# Substitutions in a minibinder against RlpA

The target is the endolytic peptidoglycan transglycosylase RlpA from Nitrobacteraceae: MRAAITRLSLVAAMLACEAAEAKPARKPLTSGYGVVSYYSHGNRVASGRRFDPHGMTAAHRWLPFGSRVRITRGRHSIVVIINDRGPFVRGRLFDLSLGAARAIGITTSGVANIHYEVLR

The starting design is a 78-residue minibinder: MEEFIYETEKAFLKIYEEDGFVVVELKDDLGNYNKKEIYKTDDIDEVADTVKIMAETFGVYSEEVFEKAIEMIKKLMQ

Predicted starting complex, target first:
Amino acid sequence: MRAAITRLSLVAAMLACEAAEAKPARKPLTSGYGVVSYYSHGNRVASGRRFDPHGMTAAHRWLPFGSRVRITRGRHSIVVIINDRGPFVRGRLFDLSLGAARAIGITTSGVANIHYEVLR
Amino acid sequence: MEEFIYETEKAFLKIYEEDGFVVVELKDDLGNYNKKEIYKTDDIDEVADTVKIMAETFGVYSEEVFEKAIEMIKKLMQ
């Protein structure tokens, strides 16, 4: 009975070396679900631009200004640009512009549960 | 497999590695959820700033929880 087991260990070590860490090929994702509402008034948003209630925009607490976010409710989907901070109310993740709220169909309910995915 | 989990009656925070990313997952008791992937090569100071706001938003922030979360993130970014 010989060192046949030793040769198997060498092959396993070579394979482990080839499994070295690599930076992922895809971009990191940010997504989730949560509660949105909307607002229709204001003079300026936190990014310093004039608030346009008819635009496709939203407020968020930490996403960079200019972030594109797909918001989905049932079979309806829209893309908004983050240009404002907030909401600062517990349990809400986004506040939509009036134009975005109309496009996703929440102006009567005032709030909705949605899925979101940050685009580039 | 290393991970950090902190859970209360009102909030959940999990930090782990998946698909070569560091992942931060948050859930609250009001139906909100966020999953954020982070490059291991991202700037840790920018990551920490973002994670603090995320933890505050989901109602799971404390200095102790934050310090432990950042410790795990740093370890997984190694």
């Amino acid at each position: 009975m010989r060192a046949a087991i030793t040769r198997l260990s060498l092959v396993a070590a070579m394979l482990a070396c080839e499994a070295a860490e690599a930076k992922p090929a895809r971009k990191p994702l940010t997504s989730g679900y949560g509660v949105v509402s909307y607002y229709s008034h204001g003079n300026r948003v936190a990014s310093g631009r004039r608030f346009d209630p008819h635009g496709m925009t939203a407020a968020h607490r930490w996403l960079p200004f200019g972030s594109r976010v797909r918001i989905t409710r049932g079979r309806h989907s829209i893309v908004v640009i983050i240009n404002d901070r907030g909401p600062f109310v517990r349990g809400r993740l986004f506040d939509l512009s009036l134009g975005a709220a109309r496009a996703i169909g929440i102006t009567t309910s005032g709030v909705a549960n949605i899925h979101y995915e940050v685009l580039r | 497999m290393e991970e950090f989990i902190y859970e209360t009656e009102k909030a959940f925070l999990k930090i782990y590695e998946e698909d070569g990313f560091v992942v931060v997952e948050l859930k609250d008791d009001l139906g909100n959820y966020n999953k954020k992937e982070i490059y291991k090569t991202d700037d840790i100071d920018e990551v920490a700033d973002t994670v603090k706001i995320m933890a505050e938003t989901f109602g799971v922030y404390s200095e102790e929880v934050f310090e432990k979360a950042i410790e795990m993130i740093k370890k997984l970014m190694q």

The site on the target includes a strand running from Ser31 to Val35, the loop from Ala25 to Thr30 that leads into it, and Tyr116 on another strand. Other target loops contribute Arg61, Trp62 and the stretch from Arg90 to Leu93. Every structure described here, and every gain, loss or tie, is a computed estimate rather than a measurement. Each candidate is made from the baseline, meaning the best design so far, and is compared with it.

1. What happens when binder Asn32 goes to Val and Ile53 to Thr? The modelled interaction gets much weaker. In the starting design, Asn32 on the fourth strand lies against target Gly34, Gly91 and Leu93 and hydrogen bonds to the backbone of target Val35 and Gly91. Ile53, on the first helix, rests against target Arg61 and Trp62. The candidate has no reliable placement on the target. Valine cannot make the amide's hydrogen bonds and threonine offers less nonpolar surface, but this pair alone cannot show which matters.

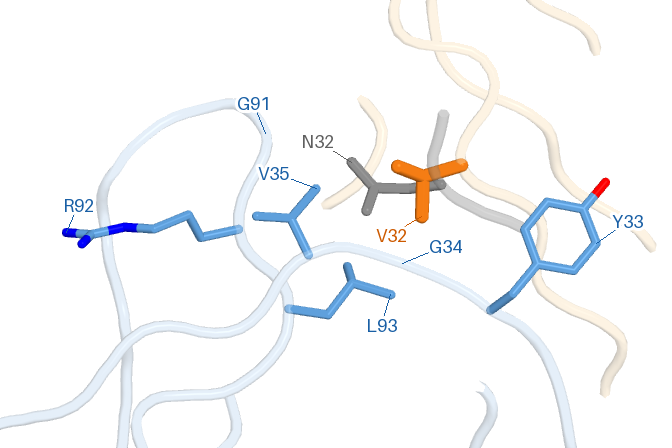
Asn32 to Val is overlaid on the earlier pose near target Gly34, Val35, Gly91 and Leu93, with the old side chain gray, the new one orange and target residues blue. Only one of the repeated predictions is pictured each time, with dashes for its possible hydrogen bonds; some don't hold up in repeat predictions, and the text doesn't count them.

2. How does Met54 to His, on the binder's first helix, fare? Computed binding goes down sharply. Methionine lies against target Trp62, whereas the histidine version yields no trustworthy bound structure. A flexible, nonpolar side chain probably fits against the indole better than a rigid, polar ring does.

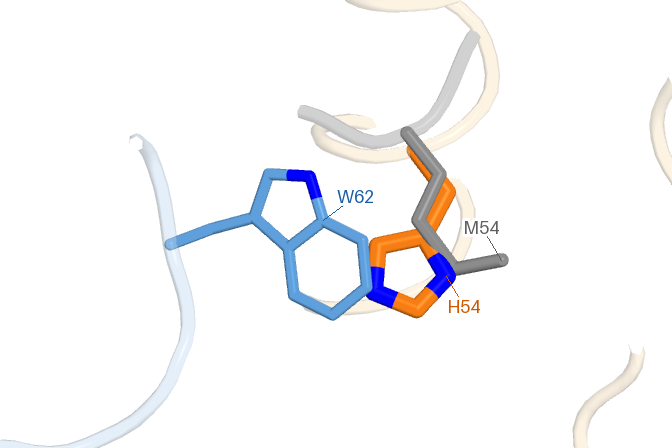
Met54 to His is shown beside target Trp62.

3. What does changing binder Tyr33 to Leu do? It is expected to hurt badly. This fourth-strand tyrosine sits against target Gly32 and Tyr33, and its backbone hydrogen bonds to target Tyr116 and to the backbone of target Tyr33. With leucine, the complex is too uncertain for contacts to be assigned. Leucine has the same backbone groups, so the loss suggests that the tyrosine side chain helps seat the strand.

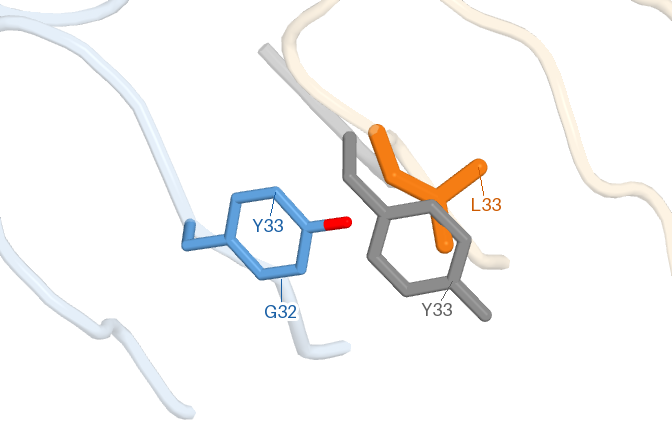
Binder Tyr33 to Leu is overlaid on the earlier pose beside target Gly32 and Tyr33.

4. What about binder Asn32 to Phe? This candidate underperforms in silico by a wide margin. The amide that bonded to the backbone of target Val35 and Gly91 is gone, and no dependable binding arrangement emerges. A phenyl ring cannot replace those bonds and may also be too bulky for a spot so close to the target's main chain.

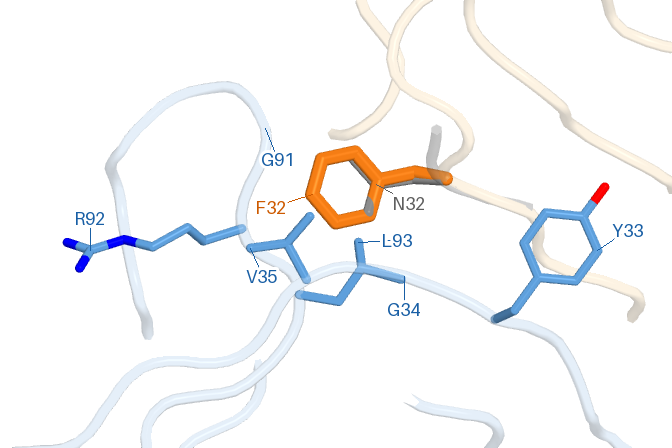
Asn32 to Phe is superimposed on the earlier pose among target Gly34, Val35, Gly91 and Leu93.

5. How does the binder respond to Asp29 to Glu together with Tyr33 to Asn? Its computed binding drops steeply. In the baseline, the loop residue Asp29 forms a salt bridge with target Arg90, and the tyrosine covers target Gly32 and Tyr33. The candidate cannot be placed with any certainty. Glutamate keeps the charge while asparagine gives up the ring, so position 33 is the likelier cause, in line with the leucine result, although neither substitution is isolated.

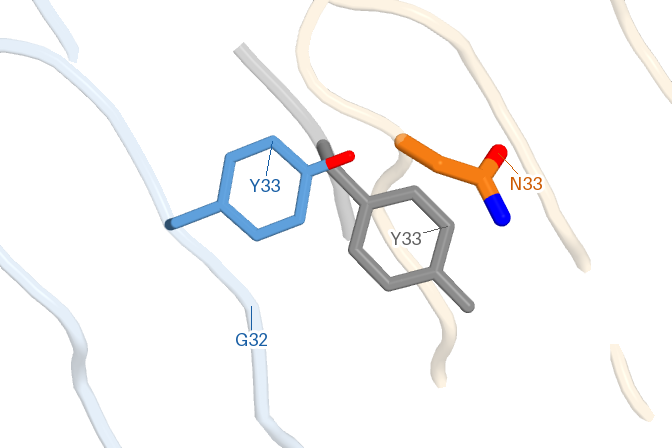
Binder Tyr33 to Asn is laid onto the earlier pose next to target Gly32 and Tyr33.

6. What comes of Tyr39 to Asp in a binder loop? The modelled interaction gets stronger, and this candidate becomes the baseline. Tyrosine rested on target Pro28, which aspartate only grazes, and binder Phe21 also loses its contact with target Pro24. These contacts do not explain the gain. A negative charge may suit a target segment bearing Lys23, Arg26 and Lys27, but no new salt bridge appears.

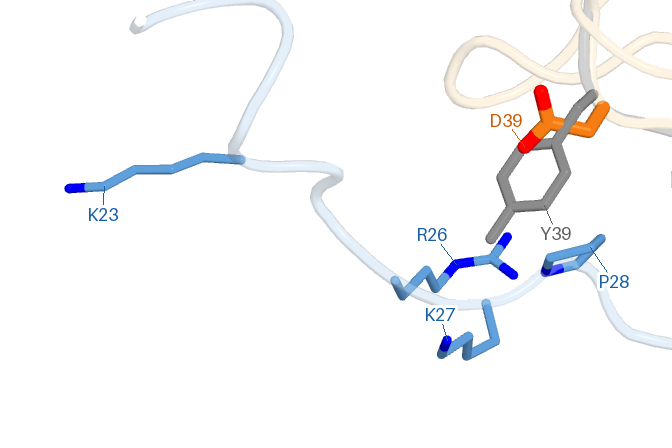
Tyr39 to Asp is shown with target Lys23, Arg26, Lys27 and Pro28.

7. What is the effect of Glu37 to Asp on the binder's fourth strand? Computed binding goes down, so glutamate stays. Both acids form a salt bridge with target Arg26, lie against target Pro28 and Leu29, and hydrogen bond to the Leu29 backbone. The unchanged contacts leave the decline unexplained, though the shorter side chain might reach the same partners with poorer geometry.

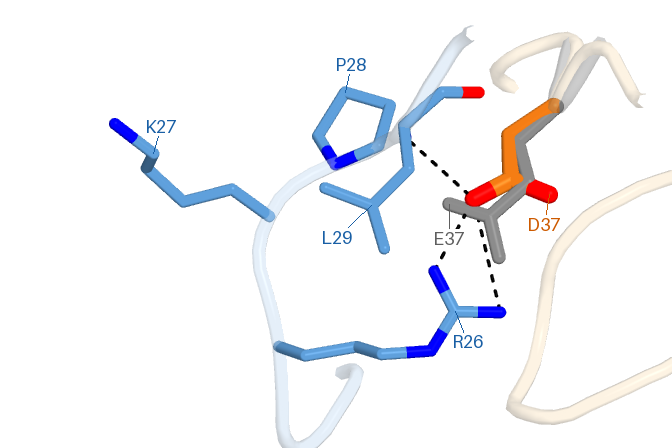
Glu37 to Asp appears near target Arg26, Pro28 and Leu29, with the old binder laid onto the new pose.

8. What if binder Glu37 goes to Tyr and Lys68 to Glu? The pair outperforms the baseline in silico, and both substitutions are carried forward. Position 37 gives up its salt bridge with target Arg26 and its hydrogen bonds to Leu29. The tyrosine instead lies along target Lys27, Pro28 and Leu29, with a backbone hydrogen bond to Lys27. Elsewhere, binder Phe21 gains contact with target Ala25, binder Asp42 pairs with target Lys27, and binder Asp19 loses its salt bridge with target Arg26. Position 68, on the second helix, has no consistent target contact in either form. Aromatic packing along the loop is a plausible cause, but the charge reversal could also help near this basic site.

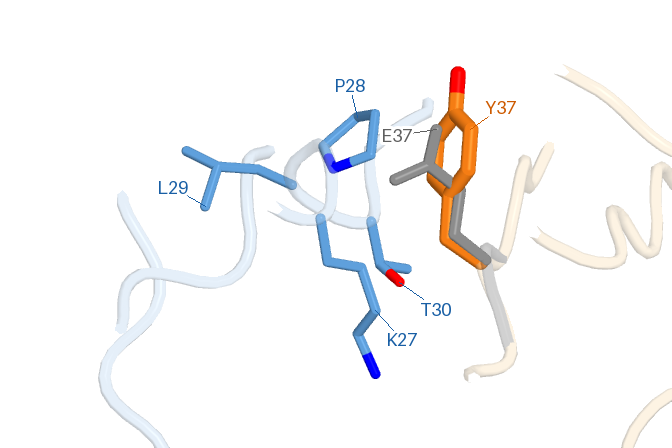
Glu37 to Tyr is shown along target Lys27 to Thr30, with the old binder overlaid on the new pose.

9. How does binder Ile53 to Thr do on its own? Computed binding is about the same, and the baseline keeps isoleucine. Threonine still meets target Arg61 and Trp62, although binder Tyr37 loses its packing against target Leu29. Position 53 thus seems to tolerate a smaller, more polar branched residue. That points to Asn32 to Val as the main problem in the first candidate, with the caveat that the baseline has since changed.

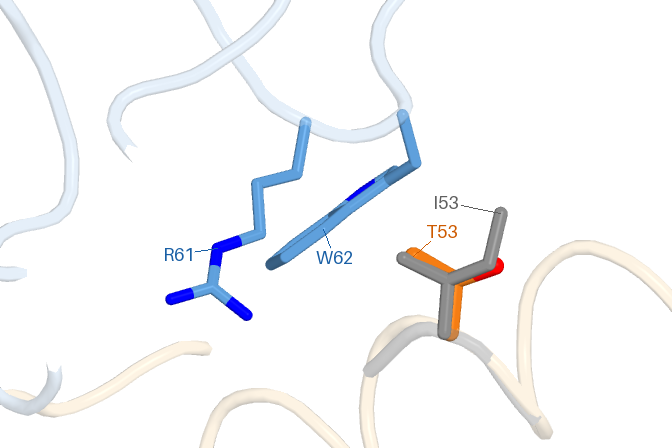
Ile53 to Thr is shown against target Arg61 and Trp62.

10. Where does Val60 to Ile, in a binder loop, leave the design? The modelled interaction gets weaker. Neither residue keeps up a contact with the target, and the one interface change is that binder Tyr37 no longer rests on target Leu29. The previous candidate loses that contact with no clear cost, so it is not a sufficient explanation. The added bulk might disturb the binder's own packing.

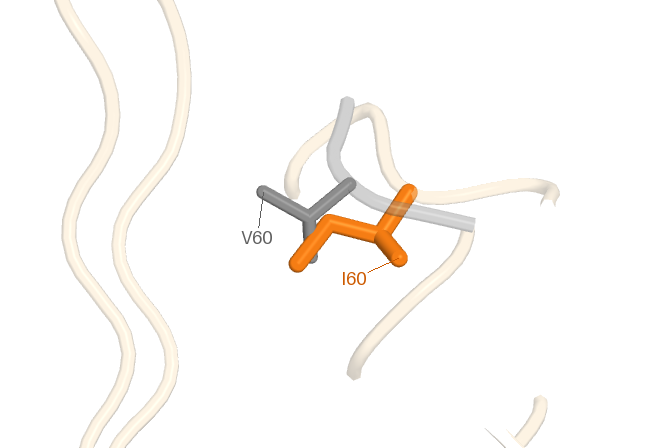
Val60 to Ile is shown with no target residue near enough to draw.

11. What follows from binder Lys10 to Tyr combined with Lys27 to Leu? Together they are expected to hurt severely. Lys10 sits in a loop with no lasting target contact, while binder Lys27, on the third strand, only brushes target Tyr33. The candidate has no credible docked position, which such sparse contacts do not account for. Swapping two charged residues for more hydrophobic ones may affect the binder's fold or surface, but their roles cannot be separated.

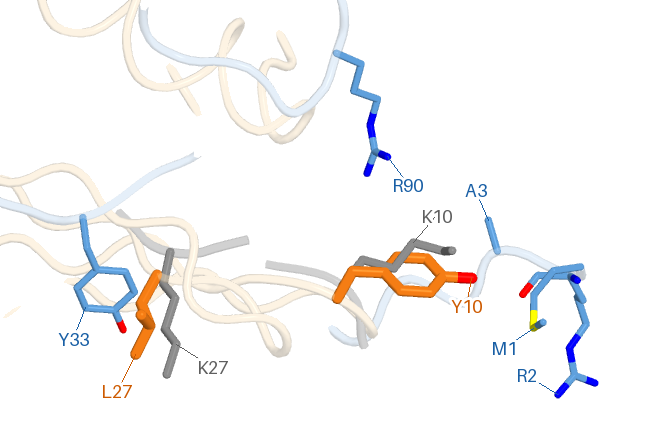
Binder Lys27 to Leu and Lys10 to Tyr are overlaid on the earlier pose, with target Met1, Arg2, Ala3, Tyr33 and Arg90.

12. How does binder Tyr37 to Thr compare? Computed binding falls a long way. Tyrosine spans target Lys27, Pro28 and Leu29 and makes a backbone hydrogen bond to Lys27, whereas threonine hardly reaches Pro28. Since aspartate also does worse than glutamate here, the position appears to need a side chain long or broad enough to cover the loop.

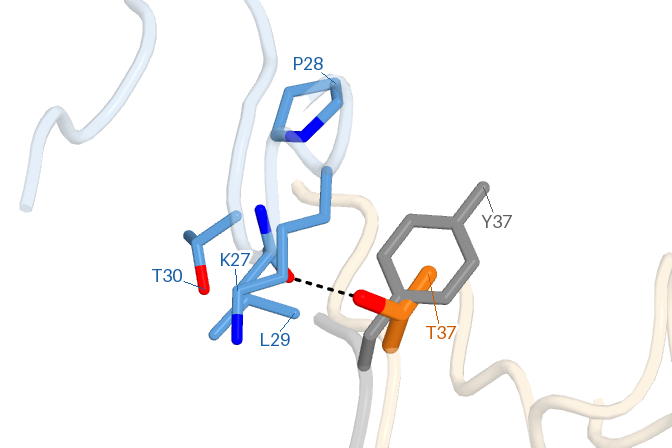
Tyr37 to Thr is shown beside target Lys27, Pro28, Leu29 and Thr30.

13. What happens with Asn34 to Val on the binder's fourth strand? It is expected to help, and it joins the baseline. Asparagine hydrogen bonds to target Tyr116, while valine makes only glancing contact with target Thr30, Ser31, Gly32 and Tyr116. Direct contacts therefore offer little explanation. Valine favors extended backbones, so it may steady the strand that pairs with the target, repaying the lost hydrogen bond.

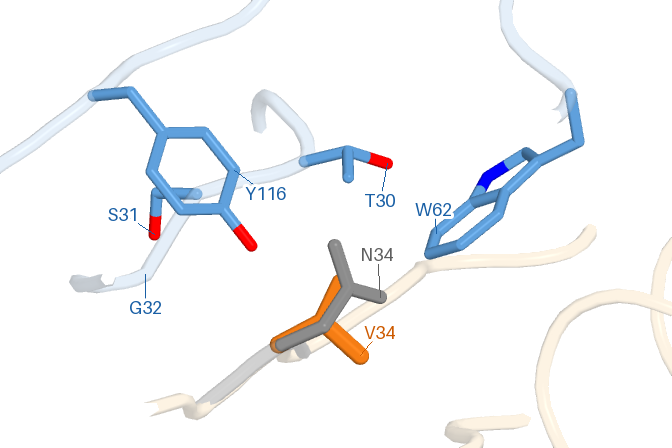
Asn34 to Val is shown with target Thr30, Ser31, Gly32, Trp62 and Tyr116.

14. What does Ile38 to Phe do, further along the same binder strand? It underperforms in silico. Isoleucine lightly touches target Lys27, and phenylalanine holds no contact with the target. Binder Asp29 gains a salt bridge with target Arg90, and binder Lys36 and Tyr37 gain hydrogen bonds to target Thr30 and Leu29, respectively. However, binder Phe21 leaves target Ala25 and Arg26, and binder Asp42 loses its salt bridge with target Lys27. The losses along the loop may outweigh the new polar contacts.

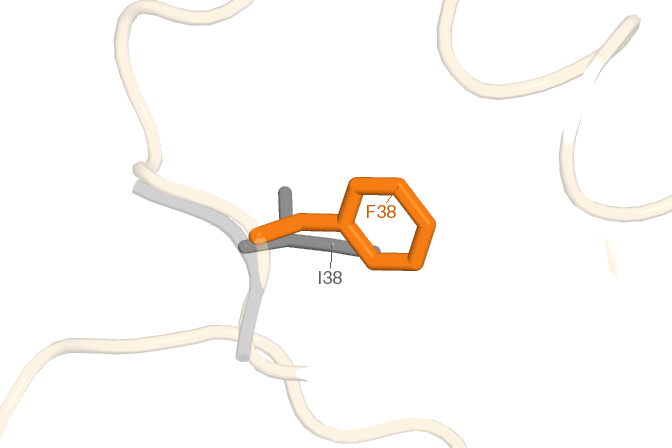
Ile38 to Phe is shown without target residues, as none is close enough to draw.

15. What is the result of binder Asn32 to Arg? A much weaker modelled interaction follows. Arginine touches target Gly91 and hydrogen bonds to the backbone of target Arg92, but it lacks asparagine's bonds to Val35 and Gly91 and its packing against Gly34 and Leu93. Binder Phe58 also loses contact with target Leu93. Taken with valine and phenylalanine, this suggests that the spot calls for a short polar group able to bridge two stretches of target backbone.

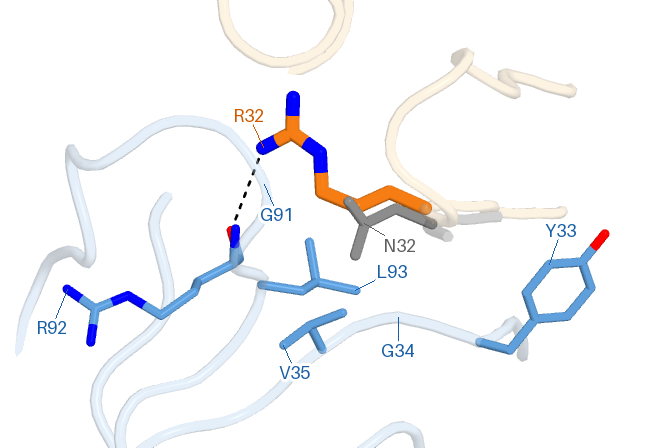
Asn32 to Arg is shown among target Gly34, Val35, Gly91, Arg92 and Leu93.

16. How does Lys35 to Trp on the binder's fourth strand turn out? Computed binding goes down heavily. Tryptophan keeps the main-chain hydrogen bond with target Ser31 and adds packing against target Gly32 and Tyr33, but the binder shifts. Binder Asp19 and Asp29 gain salt bridges with target Lys27 and Arg90, respectively, and binder Tyr37 gains a main-chain bond with target Leu29. Meanwhile, binder Phe21 comes away from target Ala25, Arg26 and Pro28. The large ring probably finds room at the expense of the overall fit.

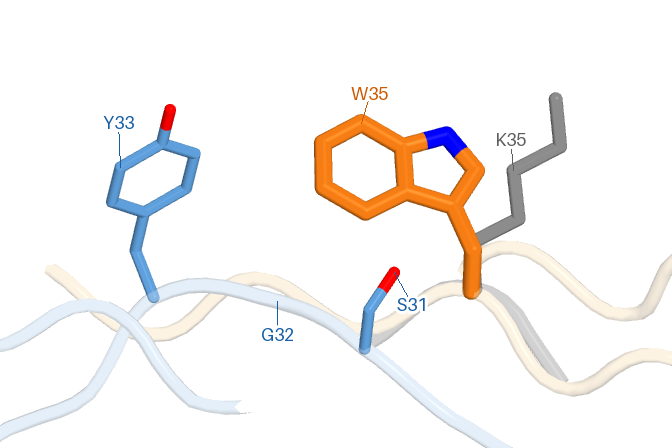
Lys35 to Trp is shown next to target Ser31, Gly32 and Tyr33.

The best design overall carries Asn34 to Val, Glu37 to Tyr, Tyr39 to Asp and Lys68 to Glu. It far outperforms the starting design in silico, and its interface is predicted with confidence.

Its sequence is: MEEFIYETEKAFLKIYEEDGFVVVELKDDLGNYVKKYIDKTDDIDEVADTVKIMAETFGVYSEEVFEEAIEMIKKLMQ

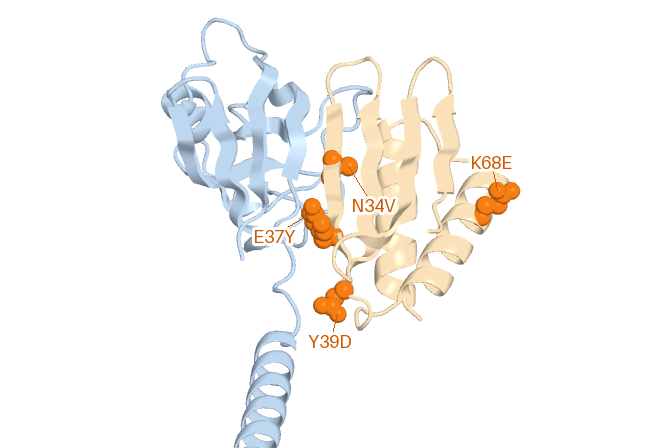
The whole final complex is shown with the target pale blue, the binder pale orange and the side chains that differ from the start as orange spheres.

What, then, does this target want from a binder? The predictions favor a strand that pairs with target Ser31 and Tyr33 through the backbone of binder positions 35 and 33. On that strand they favor a small amide, Asn32, to link the backbones of target Val35 and Gly91, an aromatic Tyr33, and a strand-forming Val34. Along the target loop from Ala25 to Leu29, the preferred design places the rings of binder Phe21 and Tyr37, with an acidic Asp39 nearby and Asp42 paired to target Lys27. Tyr37 arrives together with Glu68, whose own contribution is unknown.

On the first helix, binder Thr50, Ile53, Met54 and Thr57 gather around target Trp62, while binder Phe58 covers target Leu93. The predictions prefer nonpolar methionine to histidine at 54 and accept either isoleucine or threonine at 53. They disfavor the tested replacements of binder Asn32 and Tyr33, short side chains at 37, bulky rings at 35 and 38, isoleucine at 60, and the paired hydrophobic replacement of binder Lys10 and Lys27. Extra polar contacts are not expected to make up for a change that pulls binder Phe21 away from the target loop.